The target is a DUF4783 domain-containing protein from Bacteroidota. Its binding site spans one face of a helix and the neighbouring strands and loops.

Target sequence: MKILLSFILTLIFWTSWGGADPQSFAVGKLLTSLKQGQASELASMFDENVDLLIDAEQIDFSEISQTHAEIILKSFFKRWPPQDFQLVHQGANSLSQYYRGLYKTNRGNYAVYILLKRNQDRFLVESIQFRKEK

Starting design, a 77-residue minibinder: NSDAKRALKREVRRVRRRIRRERREGAPDAGITDEELAEVMRLARAAGLSPEILEIIRFLARVGLDQNADLIFELLQ

A model of the two together, with the target as the first chain:
Amino acid sequence: MKILLSFILTLIFWTSWGGADPQSFAVGKLLTSLKQGQASELASMFDENVDLLIDAEQIDFSEISQTHAEIILKSFFKRWPPQDFQLVHQGANSLSQYYRGLYKTNRGNYAVYILLKRNQDRFLVESIQFRKEK
Amino acid sequence: NSDAKRALKREVRRVRRRIRRERREGAPDAGITDEELAEVMRLARAAGLSPEILEIIRFLARVGLDQNADLIFELLQ
């Protein structure tokens, strides 16, 4: 009986890693939403409240609601339509993920810094910053 | 709050019409004036909107009231 429990736990461990990789899902959705300027798709990854900074537009909100952040981003993507987004650096542990990328427009570029934190079985954006490049 | 929200929407529409008219008439940099922004914000405060919503409205109006008017209306739902 104890041997069967150990065998079952081992099998559960092996089968459970066959599920979706939360980091891979998160980065794919981030890349697509930023590359295409899809504010609703990006905001769907936000926590209930998010820190939003867009330095060139003097936007610096702490713990703004997901819905209000989406509205700001709709305005931003319309005024700065992305031509491309390129991931430059990333890191992760069991509790958080970090992404840095280059948001390219025909009006200039932004460095984008994104922090996600684990909330139960999902990683949600806690902070996103757009910092204008020279 | 209802009356103030209606007044706010009316003011936003009025300013949007003025901006669009002036741009058609050869002022491509036309935008909200400081006086108009102050009135929009007075009405928003009179409507009892939260500080977060007030700051978002101020931002949206400042960066482009004519192109952001529908987003302002979405905030007021």
């Amino acid at each position: 009986m104890k041997i069967l429990l150990s065998f079952i736990l081992t099998l559960i461990f092996w089968t459970s890693w066959g599920g979706a990789d939360p980091q891979s899902f998160a980065v794919g959705k981030l890349l697509t939403s930023l590359k295409q300027g899809q504010a609703s798709e990006l905001a769907s990854m936000f926590d209930e409240n998010v820190d939003l900074l867009i330095d060139a537009e003097q936007i610096d909100f702490s713990e703004i609601s997901q819905t209000h952040a989406e509205i700001i981003l709709k305005s931003f993507f319309k005024r700065w339509p992305p031509q491309d987004f390129q991931l430059v650096h990333q890191g992760a542990n069991s509790l958080s993920q970090y992404y840095r990328g280059l948001y390219k427009t025909n009006r200039g570029n932004y460095a984008v810094y994104i922090l996600l934190k684990r909330n139960q079985d999902r990683f949600l954006v806690e902070s996103i910053q757009f910092r204008k490049e020279k | 709050n209802s009356d103030a929200k209606r007044a706010l929407k009316r003011e936003v529409r009025r300013v949007r019409r003025r901006i669009r008219r002036e741009r058609r008439e050869g002022a491509p940099d036309a935008g909200i004036t400081d006086e108009e922004l102050a009135e929009v914000m007075r009405l928003a405060r009179a409507a009892g909107l939260s500080p977060e919503i007030l700051e978002i409205i101020r931002f949206l109006a400042r960066v482009g009231l004519d192109q952001n008017a529908d987003l302002i209306f979405e905030l007021l739902q």

The target helix presents H68, I71, I72, K74, S75, K78 and R79, beside strand residues I59 and F61. The binder meets them with helices 3 and 4. All structures and binding effects here are computed, not measured. Each round makes swaps in the incumbent, the best binder so far.

What do Q67N and L75E do together?

Prediction: The calculation strongly disfavors them. In helix 4, Q67's backbone hydrogen-bonds to target K78, and L75 rests against target H68 and I71. The variant cannot be placed reliably. A charge beside nonpolar I71 may be costly, though neither swap is tested alone.

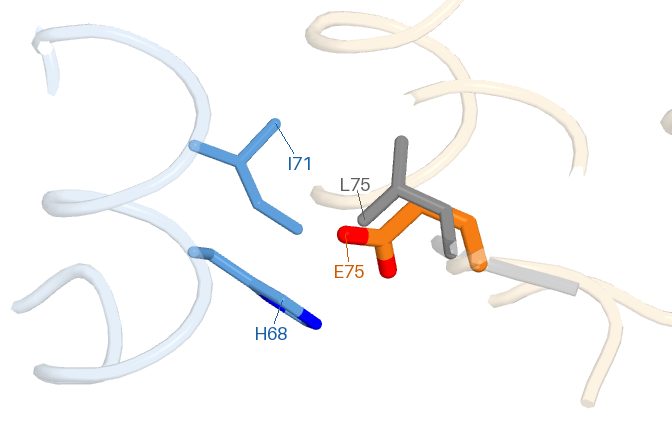
L75E overlaid on the incumbent's pose, with the old side chain gray, the new one orange, and target H68 and I71 blue. These views use one predicted model apiece and draw its polar contacts as dashes; the text goes by what most predictions agree on, which may be fewer bonds.

How do P51D and V63N fare?

Prediction: They are heavily disfavored. Binder position 51 makes no lasting target contact either way. N63 keeps valine's packing against target R79 and adds hydrogen bonds to target S75 and R79, but binder I56 loses target I64, and binder E74 loses target I71. Extra hydrogen bonds do not guarantee a better design.

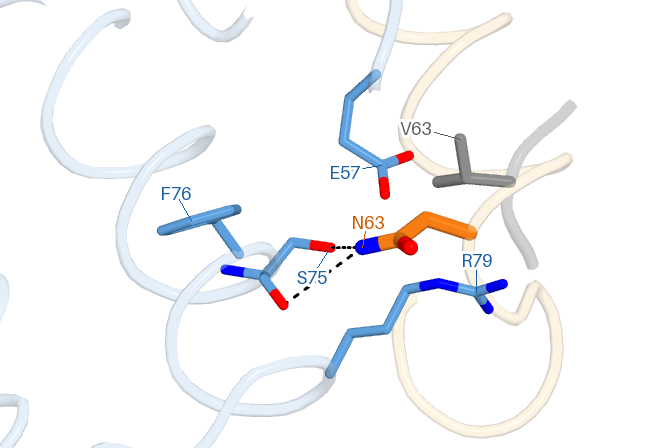
V63N beside target E57, S75, F76 and R79.

What about E52K with I53V, in helix 3?

Prediction: The calculation is about indifferent. E52 lies against target I64 and H68 and hydrogen-bonds to the histidine, whereas K52 bonds to the backbone of target S62 and E63. The shorter V53 only grazes H68, and binder I56 loses target I64. The new bonds may offset these losses, and the incumbent stays.

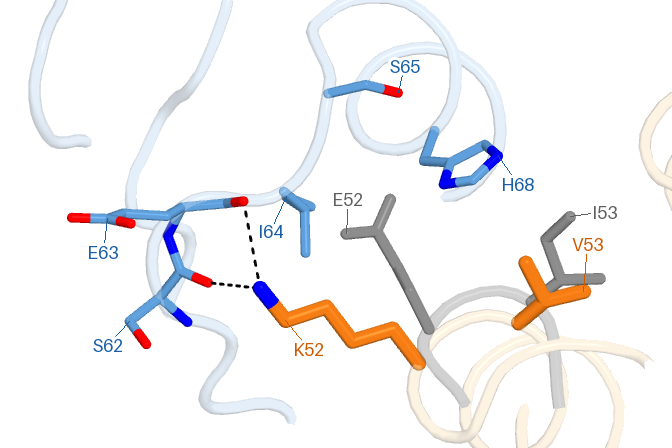
E52K and I53V near target S62, E63, I64 and H68.

What follows from E55W and L60N?

Prediction: This pair is strongly disfavored. E55 touches target F61, while the larger W55 also reaches target I59, I72 and S75 and bonds to target E57's backbone. Binder position 60 stays marginal. The pose shifts, possibly to fit the tryptophan. Despite new packing elsewhere, binder I56 loses target F61 and I64, and binder E52 loses its bond to target H68.

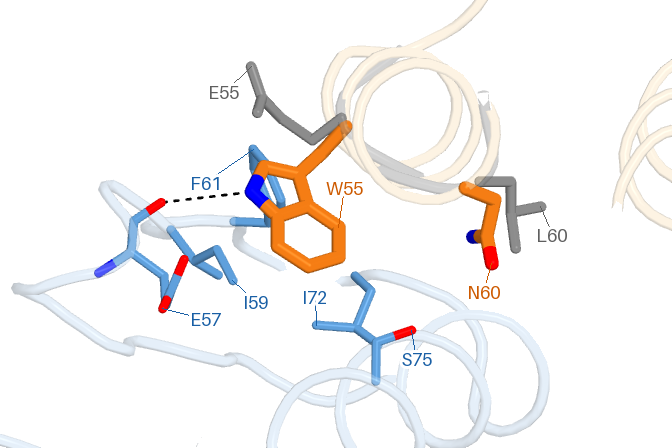
E55W and L60N near target E57, I59, F61, I72 and S75, with the old binder overlaid on the new pose.

How does a round of F59I and E74Y turn out?

Prediction: It is disfavored by a wide margin. Binder F59 leans on target I59, while E74 contacts target I71 and forms a salt bridge with target K74. No dependable pose emerges, so the cost cannot be assigned to either swap.

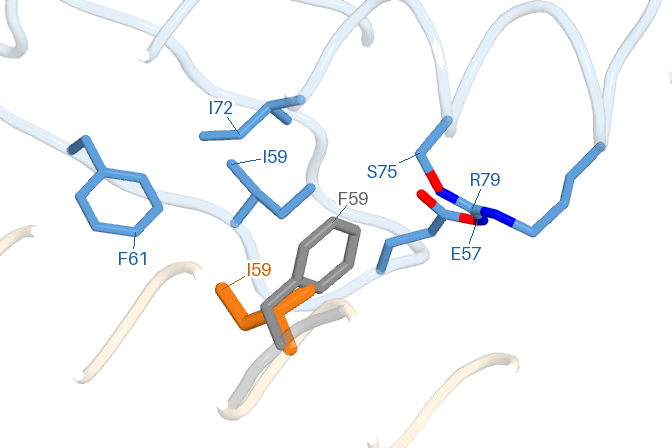
F59I overlaid on the incumbent's pose near target I59, F61 and I72.

What does F59N do alone?

Prediction: It is disfavored. N59 still touches target I59, and binder V63 gains contact with target E57, so the contacts do not explain the drop. A small polar amide probably suits this nonpolar patch less than a phenyl ring does.

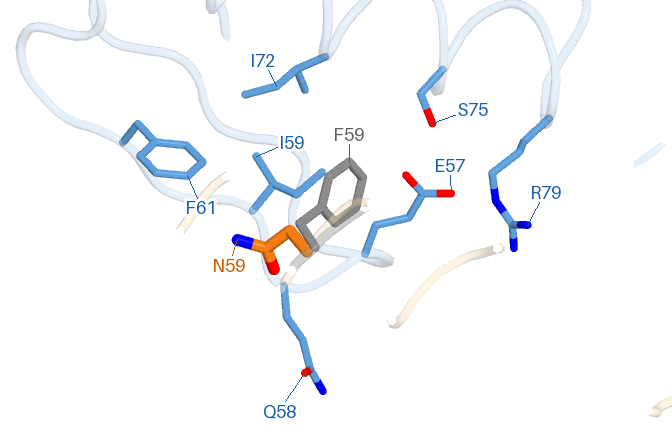
F59N among target E57, I59, F61 and I72.

What happens with I53G and R62I?

Prediction: The calculation heavily disfavors them. Glycine gives up most of I53's contact with target H68, and I62 lacks arginine's hydrogen bond to target E57's backbone. Binder I56 also loses target F61, and binder L71 and E74 lose target I71. Glycine's flexibility may additionally loosen helix 3.

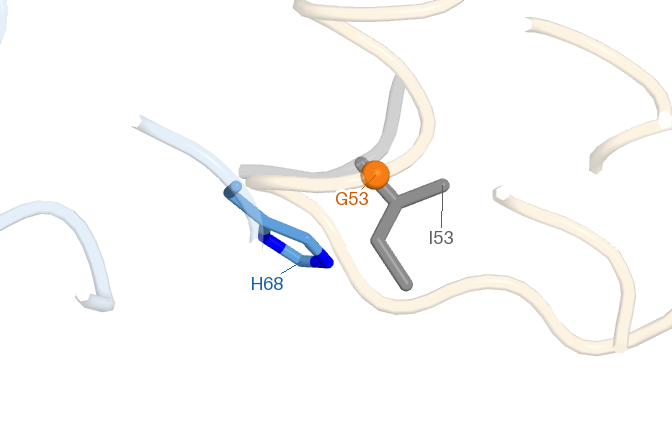
I53G next to target H68.

Where do F59M and L71R lead?

Prediction: They are strongly disfavored. In the incumbent, F59 meets target I59, and L71 nestles against target I71, K74 and S75. The variant has no trustworthy pose. Repulsion between the arginine and target K74 is one possible cause, and losing the aromatic ring is another.

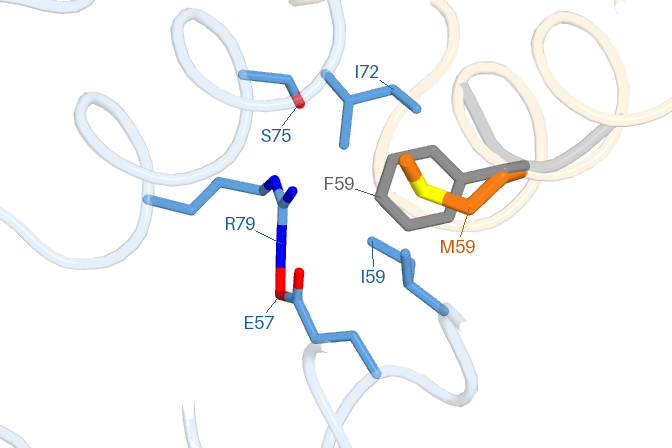
F59M overlaid on the incumbent's pose near target E57, I59 and I72.

And F59V with E74S?

Prediction: This round is sharply disfavored. V59 keeps contact with target I59 and adds target F61, but S74 loses the salt bridge to target K74 and only brushes target I71. Binder L75 also loses target H68, suggesting that helix 4 sits less snugly.

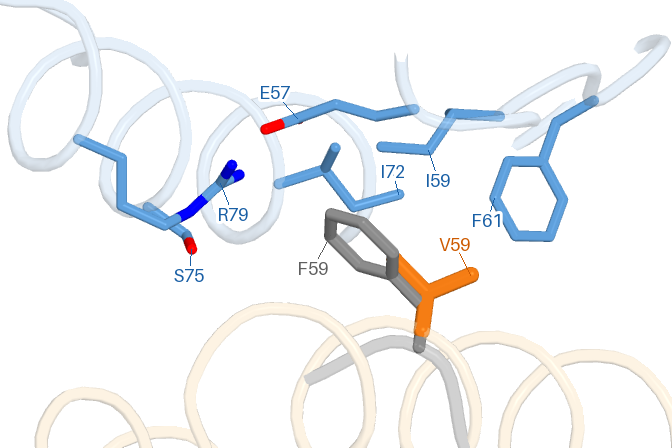
F59V beside target I59, F61 and I72.

What is the effect of N68S?

Prediction: The calculation strongly disfavors it. N68, in helix 4, hydrogen-bonds to target S75, and with serine the binder's placement becomes uncertain. Serine can also form hydrogen bonds but may be too short to span this gap.

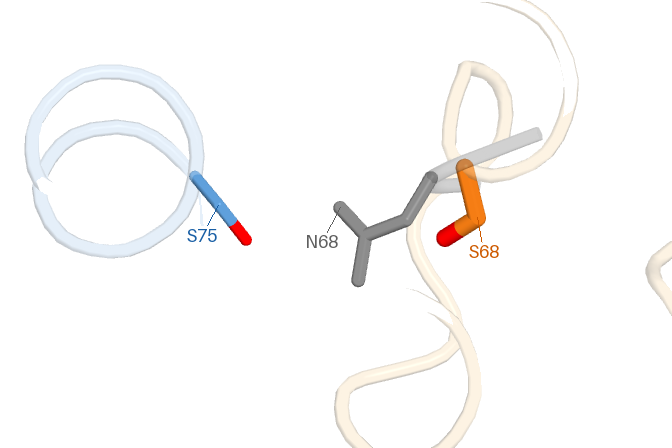
N68S opposite target S75.

How is F59R received?

Prediction: It is heavily disfavored. A charged side chain replaces the ring lying against target I59, and no reliable pose results. As with asparagine, the likely reading is that this patch prefers a nonpolar partner.

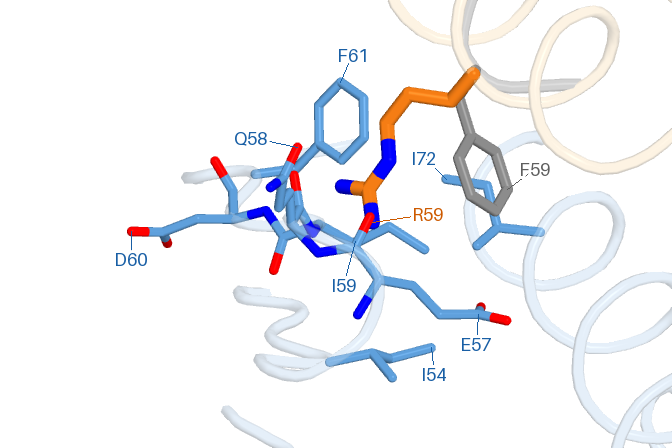
F59R overlaid on the incumbent's pose near target I54, I59, F61 and I72.

What comes of L75I?

Prediction: It is disfavored by a large margin. Isoleucine contacts target H68 and I71 just as leucine does, so the contacts leave this unexplained. Branching closer to the backbone may fit helix 4 less well.

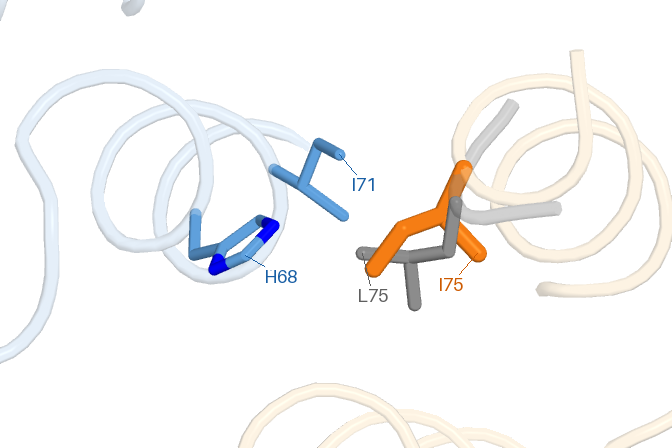
L75I against target H68 and I71.

What does E52A change?

Prediction: The calculation sharply disfavors it. E52 contacts target I64 and hydrogen-bonds to target H68, while the alanine variant cannot be placed with confidence. Since lysine is tolerated here alongside I53V, length and hydrogen bonding may matter more than negative charge.

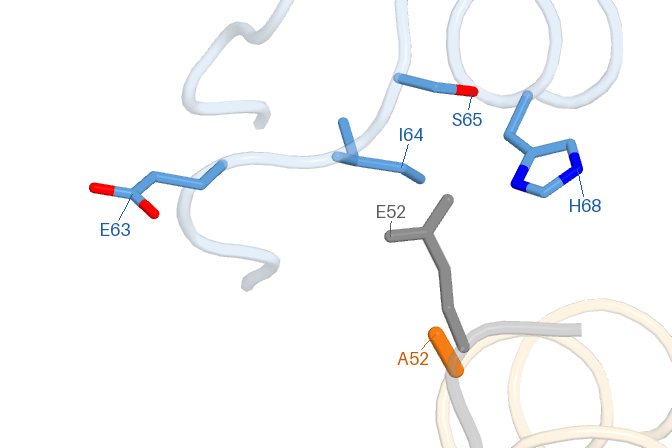
E52A near target E63, I64, S65 and H68.

How does G31E, in a binder loop, fare?

Prediction: It is favored, and the variant replaces the starting design as the incumbent. Neither residue makes steady target contact. Elsewhere, binder E52, F59 and L60 gain packing against target F61, I72 and I71 respectively, while binder E74 loses its salt bridge to target K74. The effect seems indirect, perhaps through a less flexible loop.

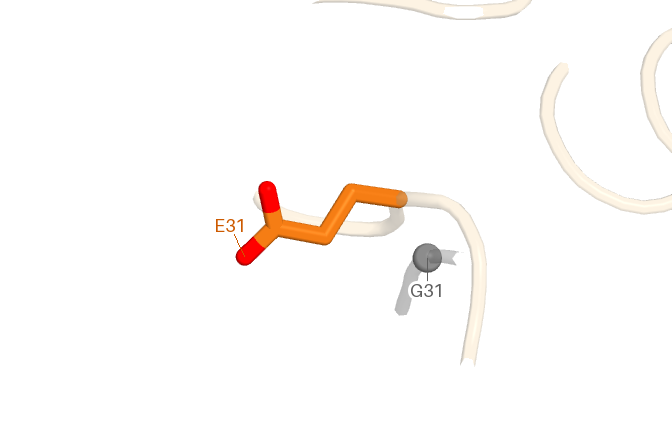
G31E, with no target residue close enough to draw.

What do E52K and E55K do together?

Prediction: The calculation favors them, and both join G31E in the incumbent. K52 trades glutamate's contacts with target F61, I64 and H68 for a hydrogen bond to target E63's backbone. K55 keeps target F61, adds target I59, and forms a salt bridge and a backbone hydrogen bond with target D60. Lysine plausibly suits this strand because its carbon chain covers nonpolar residues while its tip meets the acid. Binder F59 also gains target I54 and F61, though binder R62 loses its bond to target E57's backbone. Neither swap can be credited alone.

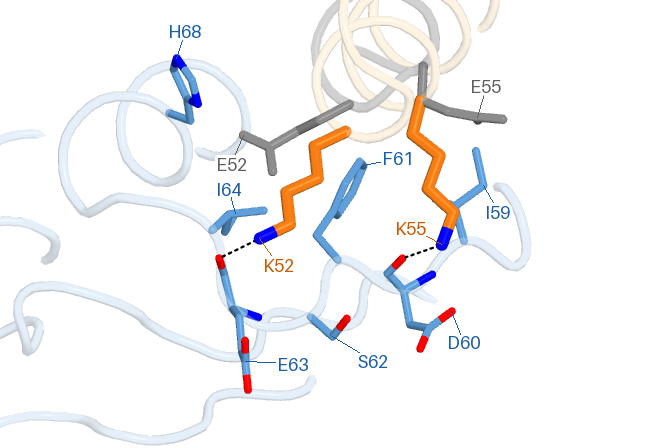
E52K and E55K along target I59, D60, F61, E63 and H68.

What about I56W?

Prediction: It is strongly disfavored. I56 sits among target F61, H68 and I72, where strand meets helix. The variant yields no dependable pose, probably because tryptophan is too bulky for that space.

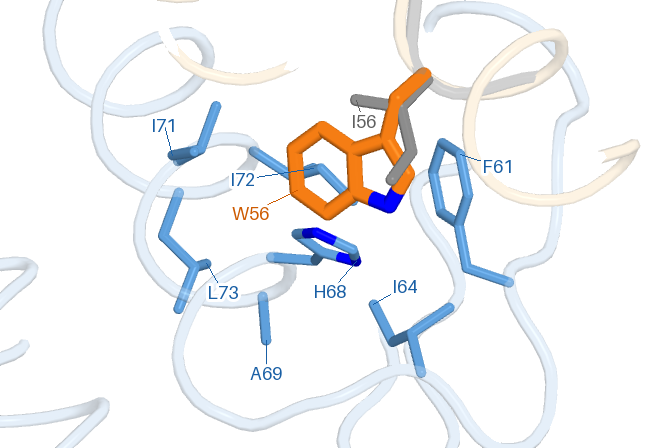
I56W overlaid on the incumbent's pose among target F61, H68 and I72.

How do K52Y and V63S turn out?

Prediction: They are heavily disfavored. Y52 exchanges the bond to target E63 for packing against target F61, I64 and H68, plus hydrogen bonds to H68 and the backbone of target S65. S63 replaces valine's packing against target R79 and W80 with hydrogen bonds to target S75 and R79. Binder K55 loses its salt bridge, and binder I53 and F59 lose target H68 and I54 respectively. These losses may outweigh the gains.

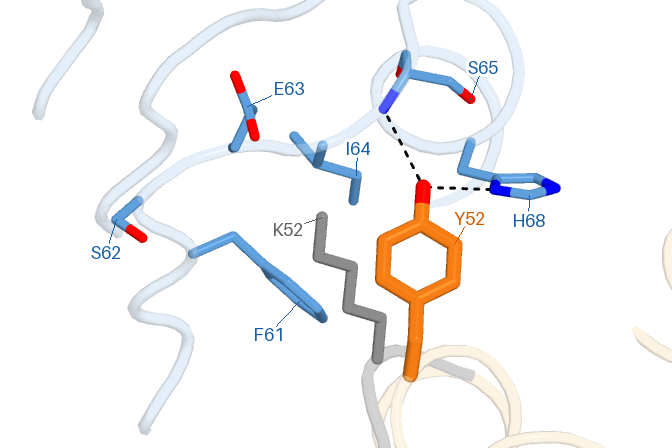
K52Y beside target F61, I64, S65 and H68.

What results from K55Y with L75Q?

Prediction: The calculation strongly disfavors the pair. Tyrosine cannot reproduce K55's salt bridge with target D60, and glutamine puts a polar group where L75 meets target H68 and I71. The pose is uncertain, and either swap could be responsible.

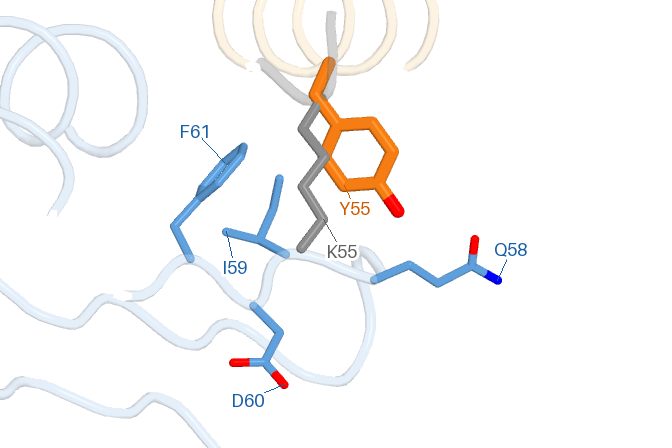
K55Y overlaid on the incumbent's pose near target Q58, I59, D60 and F61.

The best design carries G31E, E52K and E55K. It has a confidently predicted interface and is strongly favored over the start.

Final sequence: NSDAKRALKREVRRVRRRIRRERREGAPDAEITDEELAEVMRLARAAGLSPKILKIIRFLARVGLDQNADLIFELLQ

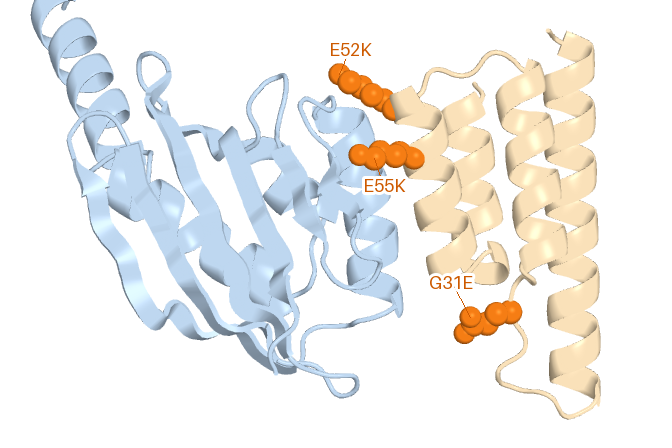
The final complex, with the target pale blue, the binder pale orange, and the G31E, E52K and E55K side chains as orange spheres.

What does this target want from a binder?

The predictions favor a nonpolar core on binder helix 3, with I56 against target F61, H68 and I72, and an aromatic F59 across target I54, I59, F61 and I72. Binder I53, L60 and V63 extend this surface, while helix 4 leucines L71 and L75 cover target I71.

Around that core, they favor polar side chains with enough reach: binder K52 to target E63's backbone, K55 to target D60, R62 to target E57, and N68 to target S75. Away from the interface, glutamate is favored over glycine at binder position 31.

They argue against tryptophan at binder position 56, polar or charged replacements for F59, shortening 52 or 68, and even isoleucine at 75. Paired swaps also caution against trading established packing for extra hydrogen bonds.